Mutations in a minibinder directed at a bacterial FliN-like protein

The surface covered by the starting binder lay mainly at the N-terminus of the target, a bacterial flagellar motor switch protein FliN-like C-terminal domain-containing protein. There, a short helix and its flanking loops presented nonpolar side chains beside a cluster of basic ones. The 94-residue minibinder met this surface with its first two helices and the loop between them.

Target sequence: MDPLVILKRSRPGDRLEVINSNGDKDDIVVAELDLEKQQIIPEQGNAIAFGDVGEVVNHSEKQRRAG

Starting binder: SNLSLAEQEAAVREFADFFRGLREDYRNGHLSREQVADVLDALFDHILRVLGDRRFVARLRRVARRYLGRDPEKALRRAAGLAERKARRIRRRQ

Structure prediction before any mutation:
Amino acid sequence: MDPLVILKRSRPGDRLEVINSNGDKDDIVVAELDLEKQQIIPEQGNAIAFGDVGEVVNHSEKQRRAG
Amino acid sequence: SNLSLAEQEAAVREFADFFRGLREDYRNGHLSREQVADVLDALFDHILRVLGDRRFVARLRRVARRYLGRDPEKALRRAAGLAERKARRIRRRQ
């Protein structure tokens, strides 16, 4: 699934595993989506632009779909 | 598309499940209409890249344009139905 689709579907409280364009891996918890700026605002750390994300896994969404 | 017919069918069934999941999230208040629309824009581009089927994606976009504003659940139900019919067509070719 395209990272953009996964990011746009995320919601506050979701746990995301994000790999940015330089290969760095971050685990974040979503505080807010900014659809106007196309960013994820994590509970801790800087906003993450959708366009900077190379790969993403939404662990919270995977749990919801499994249940 | 560089997918086998079996892989295409599996992908389309996954898309149908994705539409049904969005409908549930909208109905339960977890996603707004605006978020659903934004997700669908990205999803339709993704579906086009995966399948290469411009006519199918155009039908999905027409359903969204027609229903998403007044009845998002109907839009998502109709989109899931289109995906299910597409999956059946792919299966018949196998």

All structures were computed, and every effect came from comparing predicted interfaces, with nothing measured. Each mutant was compared with its parent, the best design at that point. Residues belong to the binder unless assigned to the target.

1. The first mutant changed D to E at position 25 and H to N at position 46. D25, in helix 1, had formed a salt bridge with target R9, and H46, in helix 2, had rested against target M1 and D2. The pair seemed to diminish predicted affinity greatly. No reliable binding mode emerged, leaving the cause unresolved.

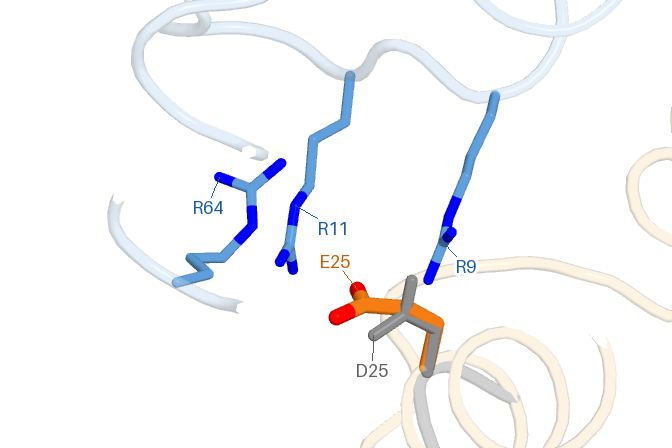
D to E at position 25, overlaid on the parent's pose, with the old side chain gray, the new orange, and target R9, R11 and R64 blue. The close-ups each come from a single predicted structure, whose polar contacts are dashed; the text goes by what most predictions agree on, which may be fewer bonds.

2. D to N at position 25 altered the same partner of target R9, while E to R at position 34 replaced a helix 2 contact with target L35. As a result, much of the predicted affinity was lost. The binder could not be placed with confidence, perhaps because a more positive charge suited this basic surface poorly.

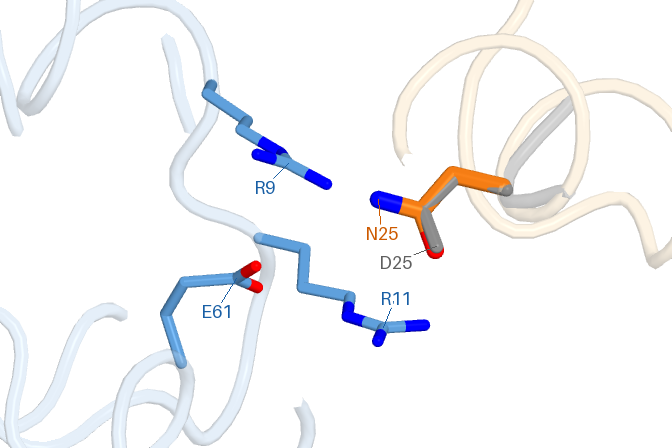
D to N at position 25, overlaid on the parent's pose near target R9, R11 and E61.

3. V to Q at position 39 accompanied H to Y at position 46. V39, in helix 2, had lain against target K8 and R9, and H46 against target M1 and D2. The mutations severely compromised modelled affinity. The arrangement was uncertain; either a polar group at 39 or a larger ring at 46 may have disturbed packing.

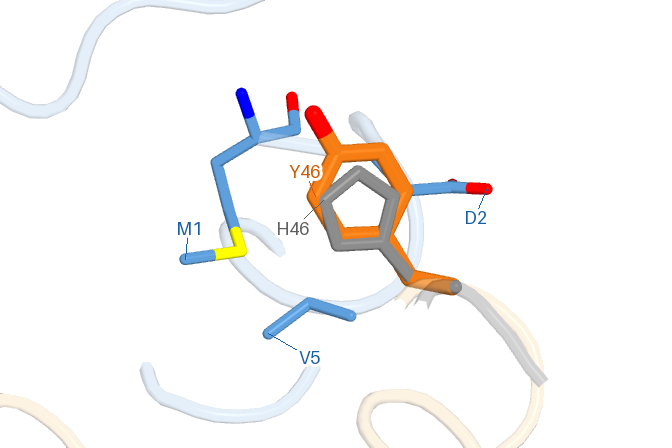
H to Y at position 46, overlaid on the parent's pose near target M1, D2 and V5.

4. D to Q at position 38 was paired with V to E at position 39. D38 had touched target L35 and formed a salt bridge with target K8, which V39 also contacted. Swapping these in left a far weaker predicted binder. No dependable complex resulted, suggesting that an acid at 39 could not replace the original acid and nonpolar neighbour.

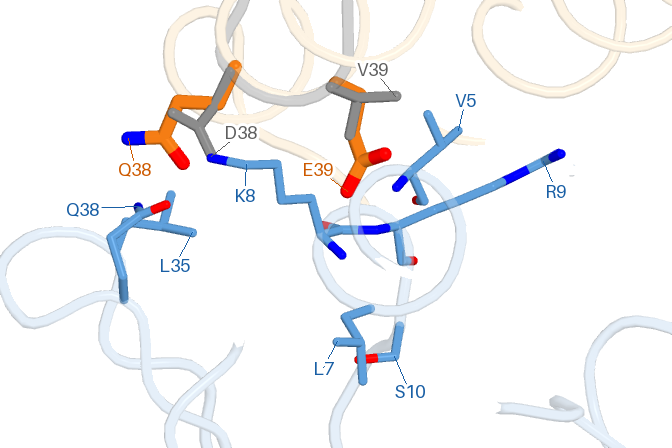
D to Q at position 38 and V to E at position 39, overlaid on the parent's pose near target K8, R9 and L35.

5. D to E at position 38 and H to V at position 46 altered the partners of target K8 and L35, and of target M1 and D2, respectively. They seemed to leave predicted affinity intact, and the parent was retained. E38 kept the old contacts and added a hydrogen bond to target Q38, while L31 gained contact with target R9. V46 and L43 no longer reached target M1, nor A42 target K8, so gains and losses may have cancelled.

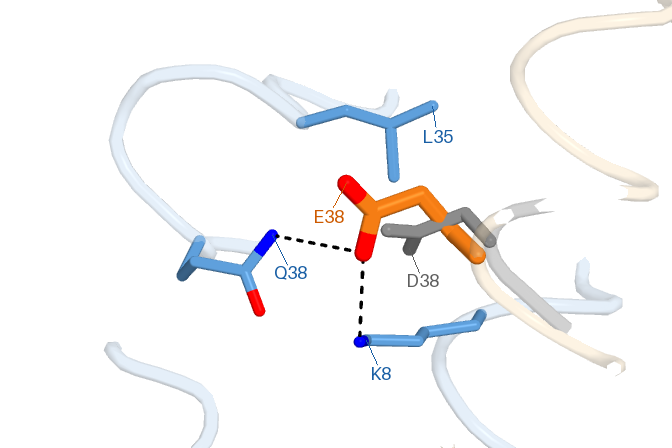
D to E at position 38, with target K8, L35 and Q38.

6. Helix 1 received F to A at position 18 and L to H at position 22. F18 had covered target M1, V5 and R9, and L22 had also met R9. As a result of the mutations, computed affinity fell steeply. Without a trustworthy structure, the contacts offered no explanation.

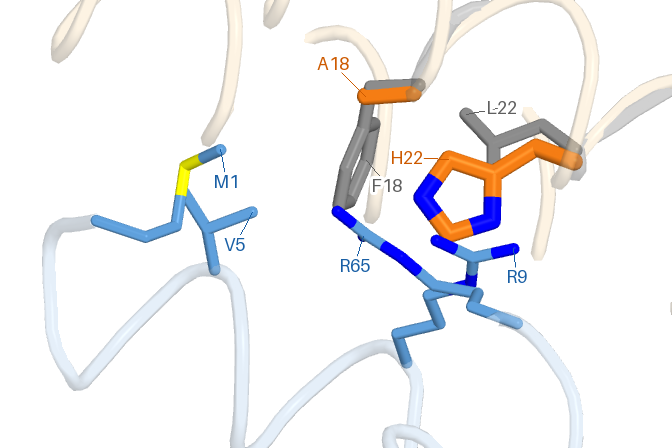
F to A at position 18 and L to H at position 22, overlaid on the parent's pose near target M1, V5 and R9.

7. L to R at position 22, beside target R9, came with L to I at position 43, a helix 2 contact of target M1 and V5. The mutations badly compromised predicted affinity. Placement was uncertain, although repulsion between arginines and a poorer fit of the β-branched isoleucine were both plausible causes.

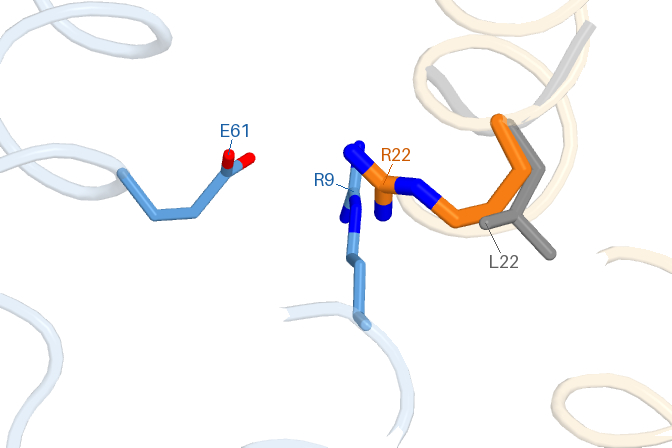
L to R at position 22, overlaid on the parent's pose near target R9 and E61.

8. F to A at position 18 removed the ring lying on target M1, V5 and R9, and D to E at position 38 lengthened the acid facing target K8 and L35. Swapping these in left a stronger predicted binder, which became the parent. A18 only grazed target M1 and R9, E38 preserved the salt bridge and packing, and A42 lost target K8. The longer acid may have reached its partners more comfortably, but neither mutation was tested alone.

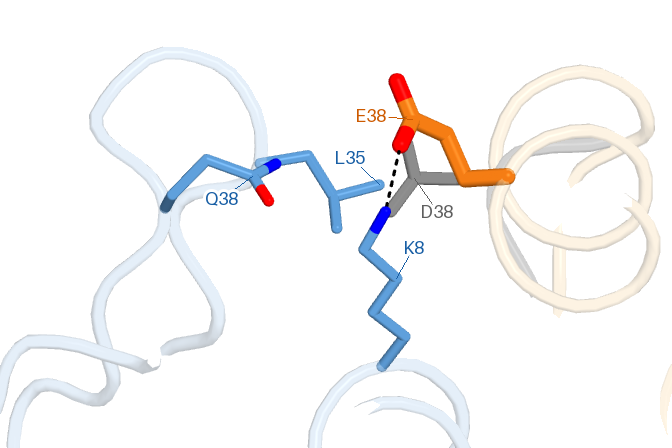
D to E at position 38, beside target K8, L35 and Q38.

9. L to Q at position 22 was combined with L to I at position 43. In the new parent, L22 only brushed target R9, whereas L43 lay against target M1 and V5. The pair seemed to diminish modelled affinity sharply. Q22 made no stable contact, I43 and H46 lost target M1, and D25 lost the salt bridge it now made with target R11. These losses probably outweighed a contact gained between E34 and target L35.

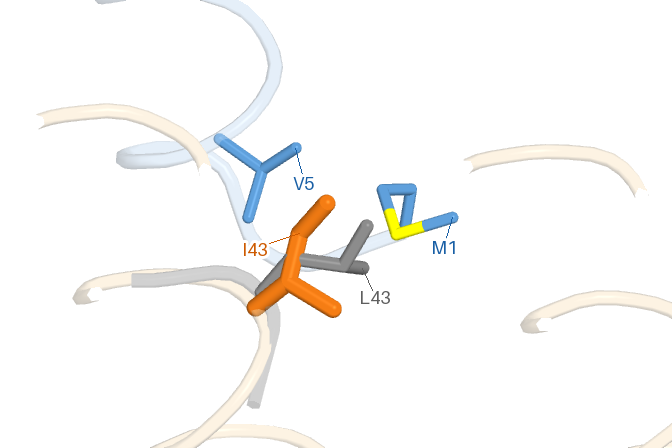
L to I at position 43, with target M1 and V5.

10. L to A at position 22 trimmed the marginal contact with target R9, and G to A at position 69 changed a helix 3 residue with no lasting target contact. As a result, predicted affinity was gained, and both were carried forward. Neither alanine engaged the target consistently, so contacts did not explain the gain; alanine's preference for helices may have helped the fold.

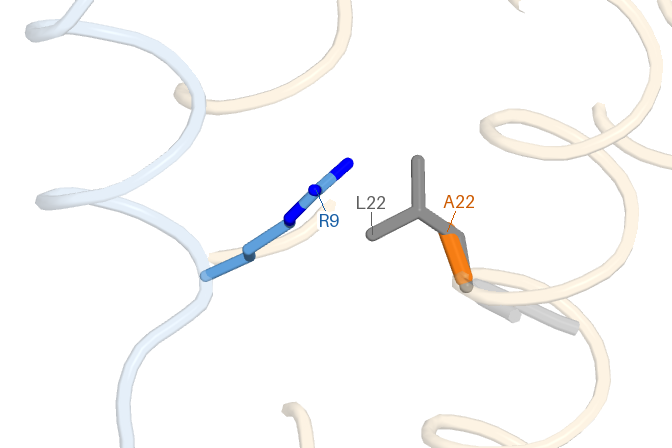
L to A at position 22, with target R9.

11. R to E at position 13, a helix 1 site without a regular target partner, accompanied E to D at position 38, which contacted target K8 and L35. The mutations compromised predicted affinity. E13 remained unengaged and D38 kept the same partners, so the contacts gave no clear reason.

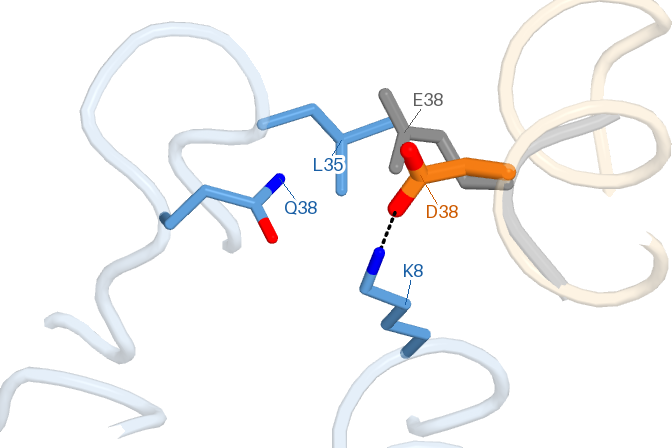
E to D at position 38, with target K8, L35 and Q38.

12. D to W at position 25 replaced the acid paired with target R11, and L to W at position 31 replaced a loop contact with target R9. Swapping in the tryptophans left a much weaker binder in the prediction. No convincing complex formed, possibly owing to crowding and the missing charge.

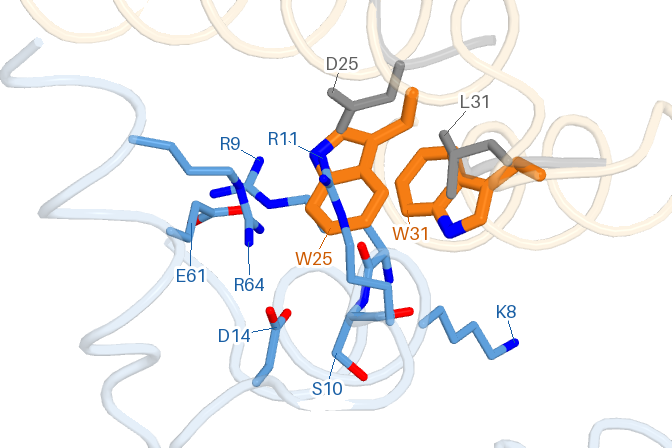
D to W at position 25 and L to W at position 31, overlaid on the parent's pose near target R9 and R11.

13. E to Q at position 14, in helix 1, and E to Y at position 34 changed residues lying against target M1 and L35, respectively. They seemed to diminish computed affinity drastically. The binding geometry was unresolved; although neither glutamate had formed a salt bridge with the target, their charge may have attracted its basic surface.

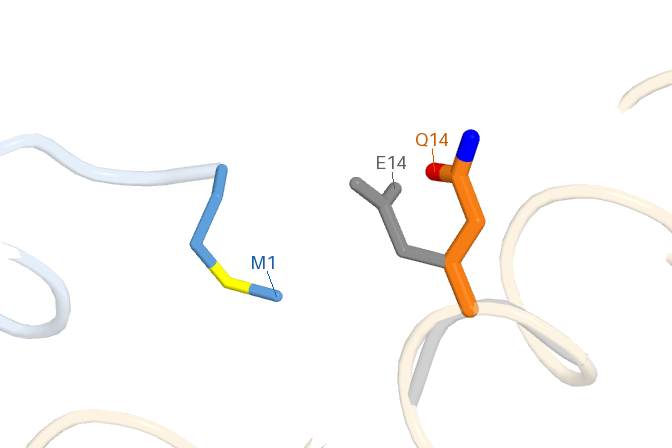
E to Q at position 14, overlaid on the parent's pose near target M1.

14. D to E at position 25 lengthened the partner of target R11, and E to D at position 34 shortened that of target L35. As a result, a large part of the predicted affinity was lost. The binder had no well-defined placement despite unchanged charge, implying that side-chain length mattered at one or both sites.

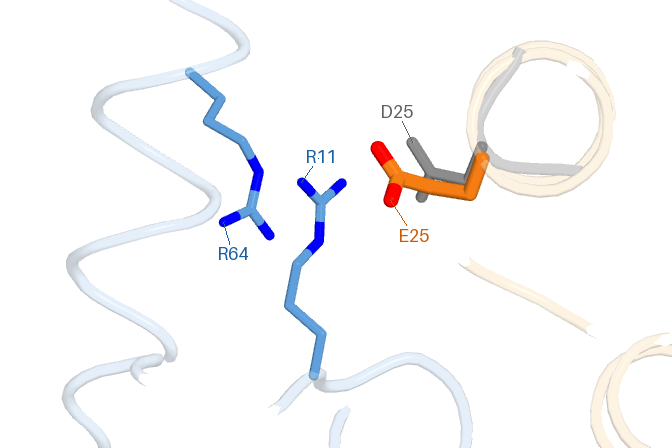
D to E at position 25, overlaid on the parent's pose near target R11 and R64.

15. H to E at position 30 was joined by L to R at position 43. H30, in the loop, had packed against and hydrogen bonded to target R11, and L43 had covered target M1 and V5. The mutations heavily compromised expected affinity. No reliable structure emerged, but a charge on that nonpolar patch was a likely liability.

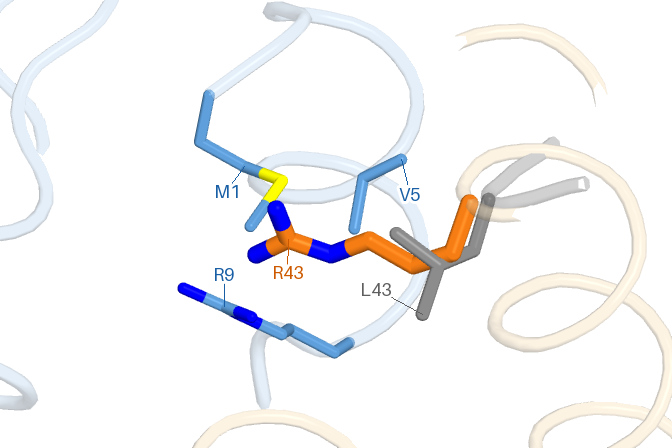
L to R at position 43, overlaid on the parent's pose near target M1, V5 and R9.

16. E to D at position 14 and L to V at position 43 shortened side chains that both met target M1. Swapping them in left a far weaker modelled binder. D14 scarcely reached target M1, V43 kept only target V5, H46 lost target M1, and H30 lost its hydrogen bond to target R11. Uncovering the methionine probably contributed.

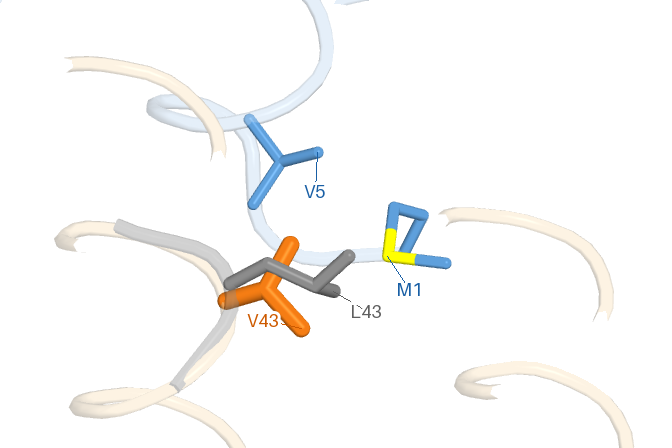
L to V at position 43, with target M1 and V5.

17. H to R at position 30 and E to Q at position 38 altered the partners of target R11 and K8, respectively. They seemed to diminish predicted affinity greatly. The complex was uncertain, plausibly because one arginine now faced another and the lysine had lost its countercharge.

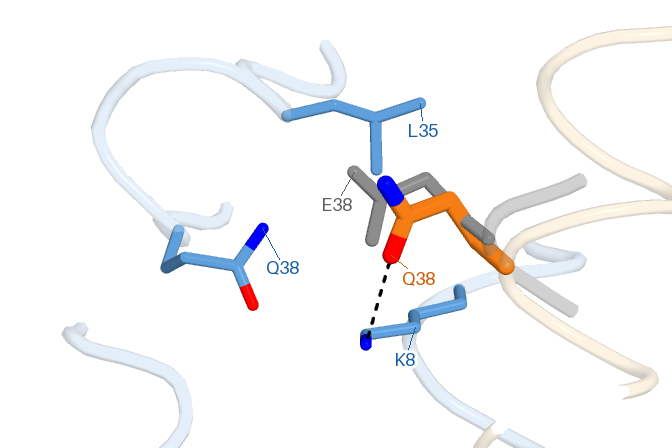
E to Q at position 38, overlaid on the parent's pose near target K8, L35 and Q38.

18. E to D at position 38, facing target K8 and L35, came with R to K at position 78, a helix 4 site without persistent target contact. As a result, modelled affinity dropped sharply. D38 held the salt bridge but lost target L35, and Q35 lost target L33. Shorter reach may have contributed, though the milder loss in mutant 11 suggested that the accompanying mutation also mattered.

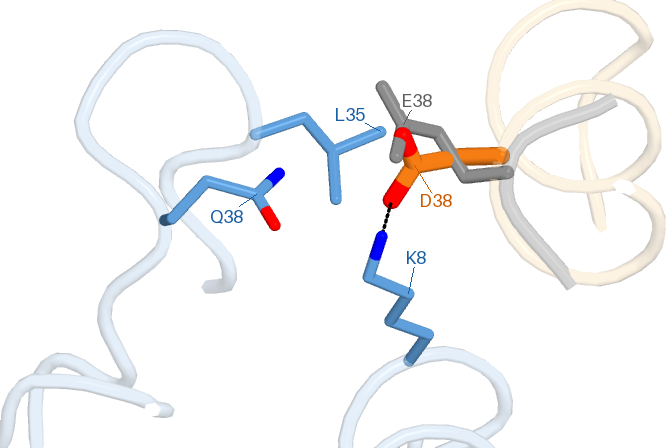
E to D at position 38, beside target K8, L35 and Q38.

19. D to E at position 17, where helix 1 skimmed target R65, accompanied E to M at position 38, the partner of target K8 and L35. The mutations severely compromised predicted affinity. E17 remained marginal, M38 retained only target L35, and Q35 lost target L33. Nonpolar packing apparently could not replace the salt bridge.

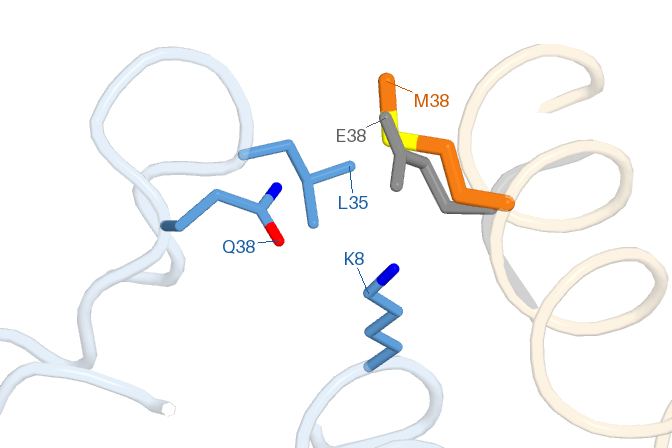
E to M at position 38, with target K8, L35 and Q38.

The best design was mutant 10, which carried F to A at position 18, L to A at position 22, D to E at position 38 and G to A at position 69. Its interface was modelled with confidence, and it was predicted to bind far better than the starting design.

Final binder: SNLSLAEQEAAVREFADAFRGAREDYRNGHLSREQVAEVLDALFDHILRVLGDRRFVARLRRVARRYLARDPEKALRRAAGLAERKARRIRRRQ

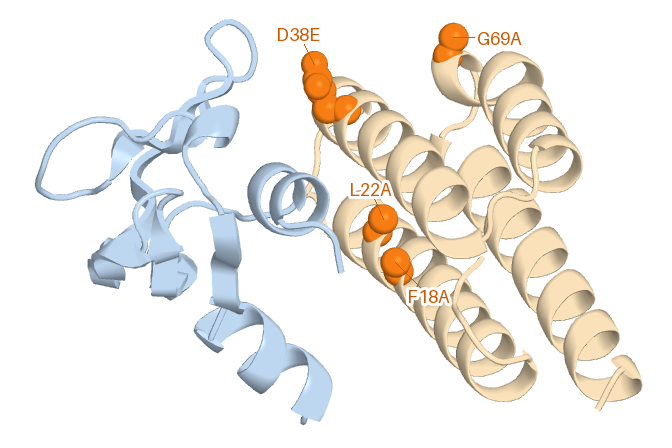
The final complex, with the target pale blue, the binder pale orange and side chains that differ from the start as orange spheres.

The predictions favored a binder that met the target's basic residues with acids of suitable length. Glutamate at 38 paired with target K8 while touching target L35, and aspartate at 25 joined H30 in holding target R11. They also favored close packing around target M1, L4 and V5, supplied by L43 together with E14, A42 and H46. Nonpolar L31 and V39 lay along target R9, E34 and Q35 covered target L35, and R49 paired with target D2. Positions 18 and 22 needed nothing larger than alanine.

Because mutations came in pairs, individual preferences remained inferences. Taken together, the predictions disfavored neutralizing the interface acids, placing arginine opposite the target's arginines, making position 39 polar, and replacing L43 with a β-branched or charged residue.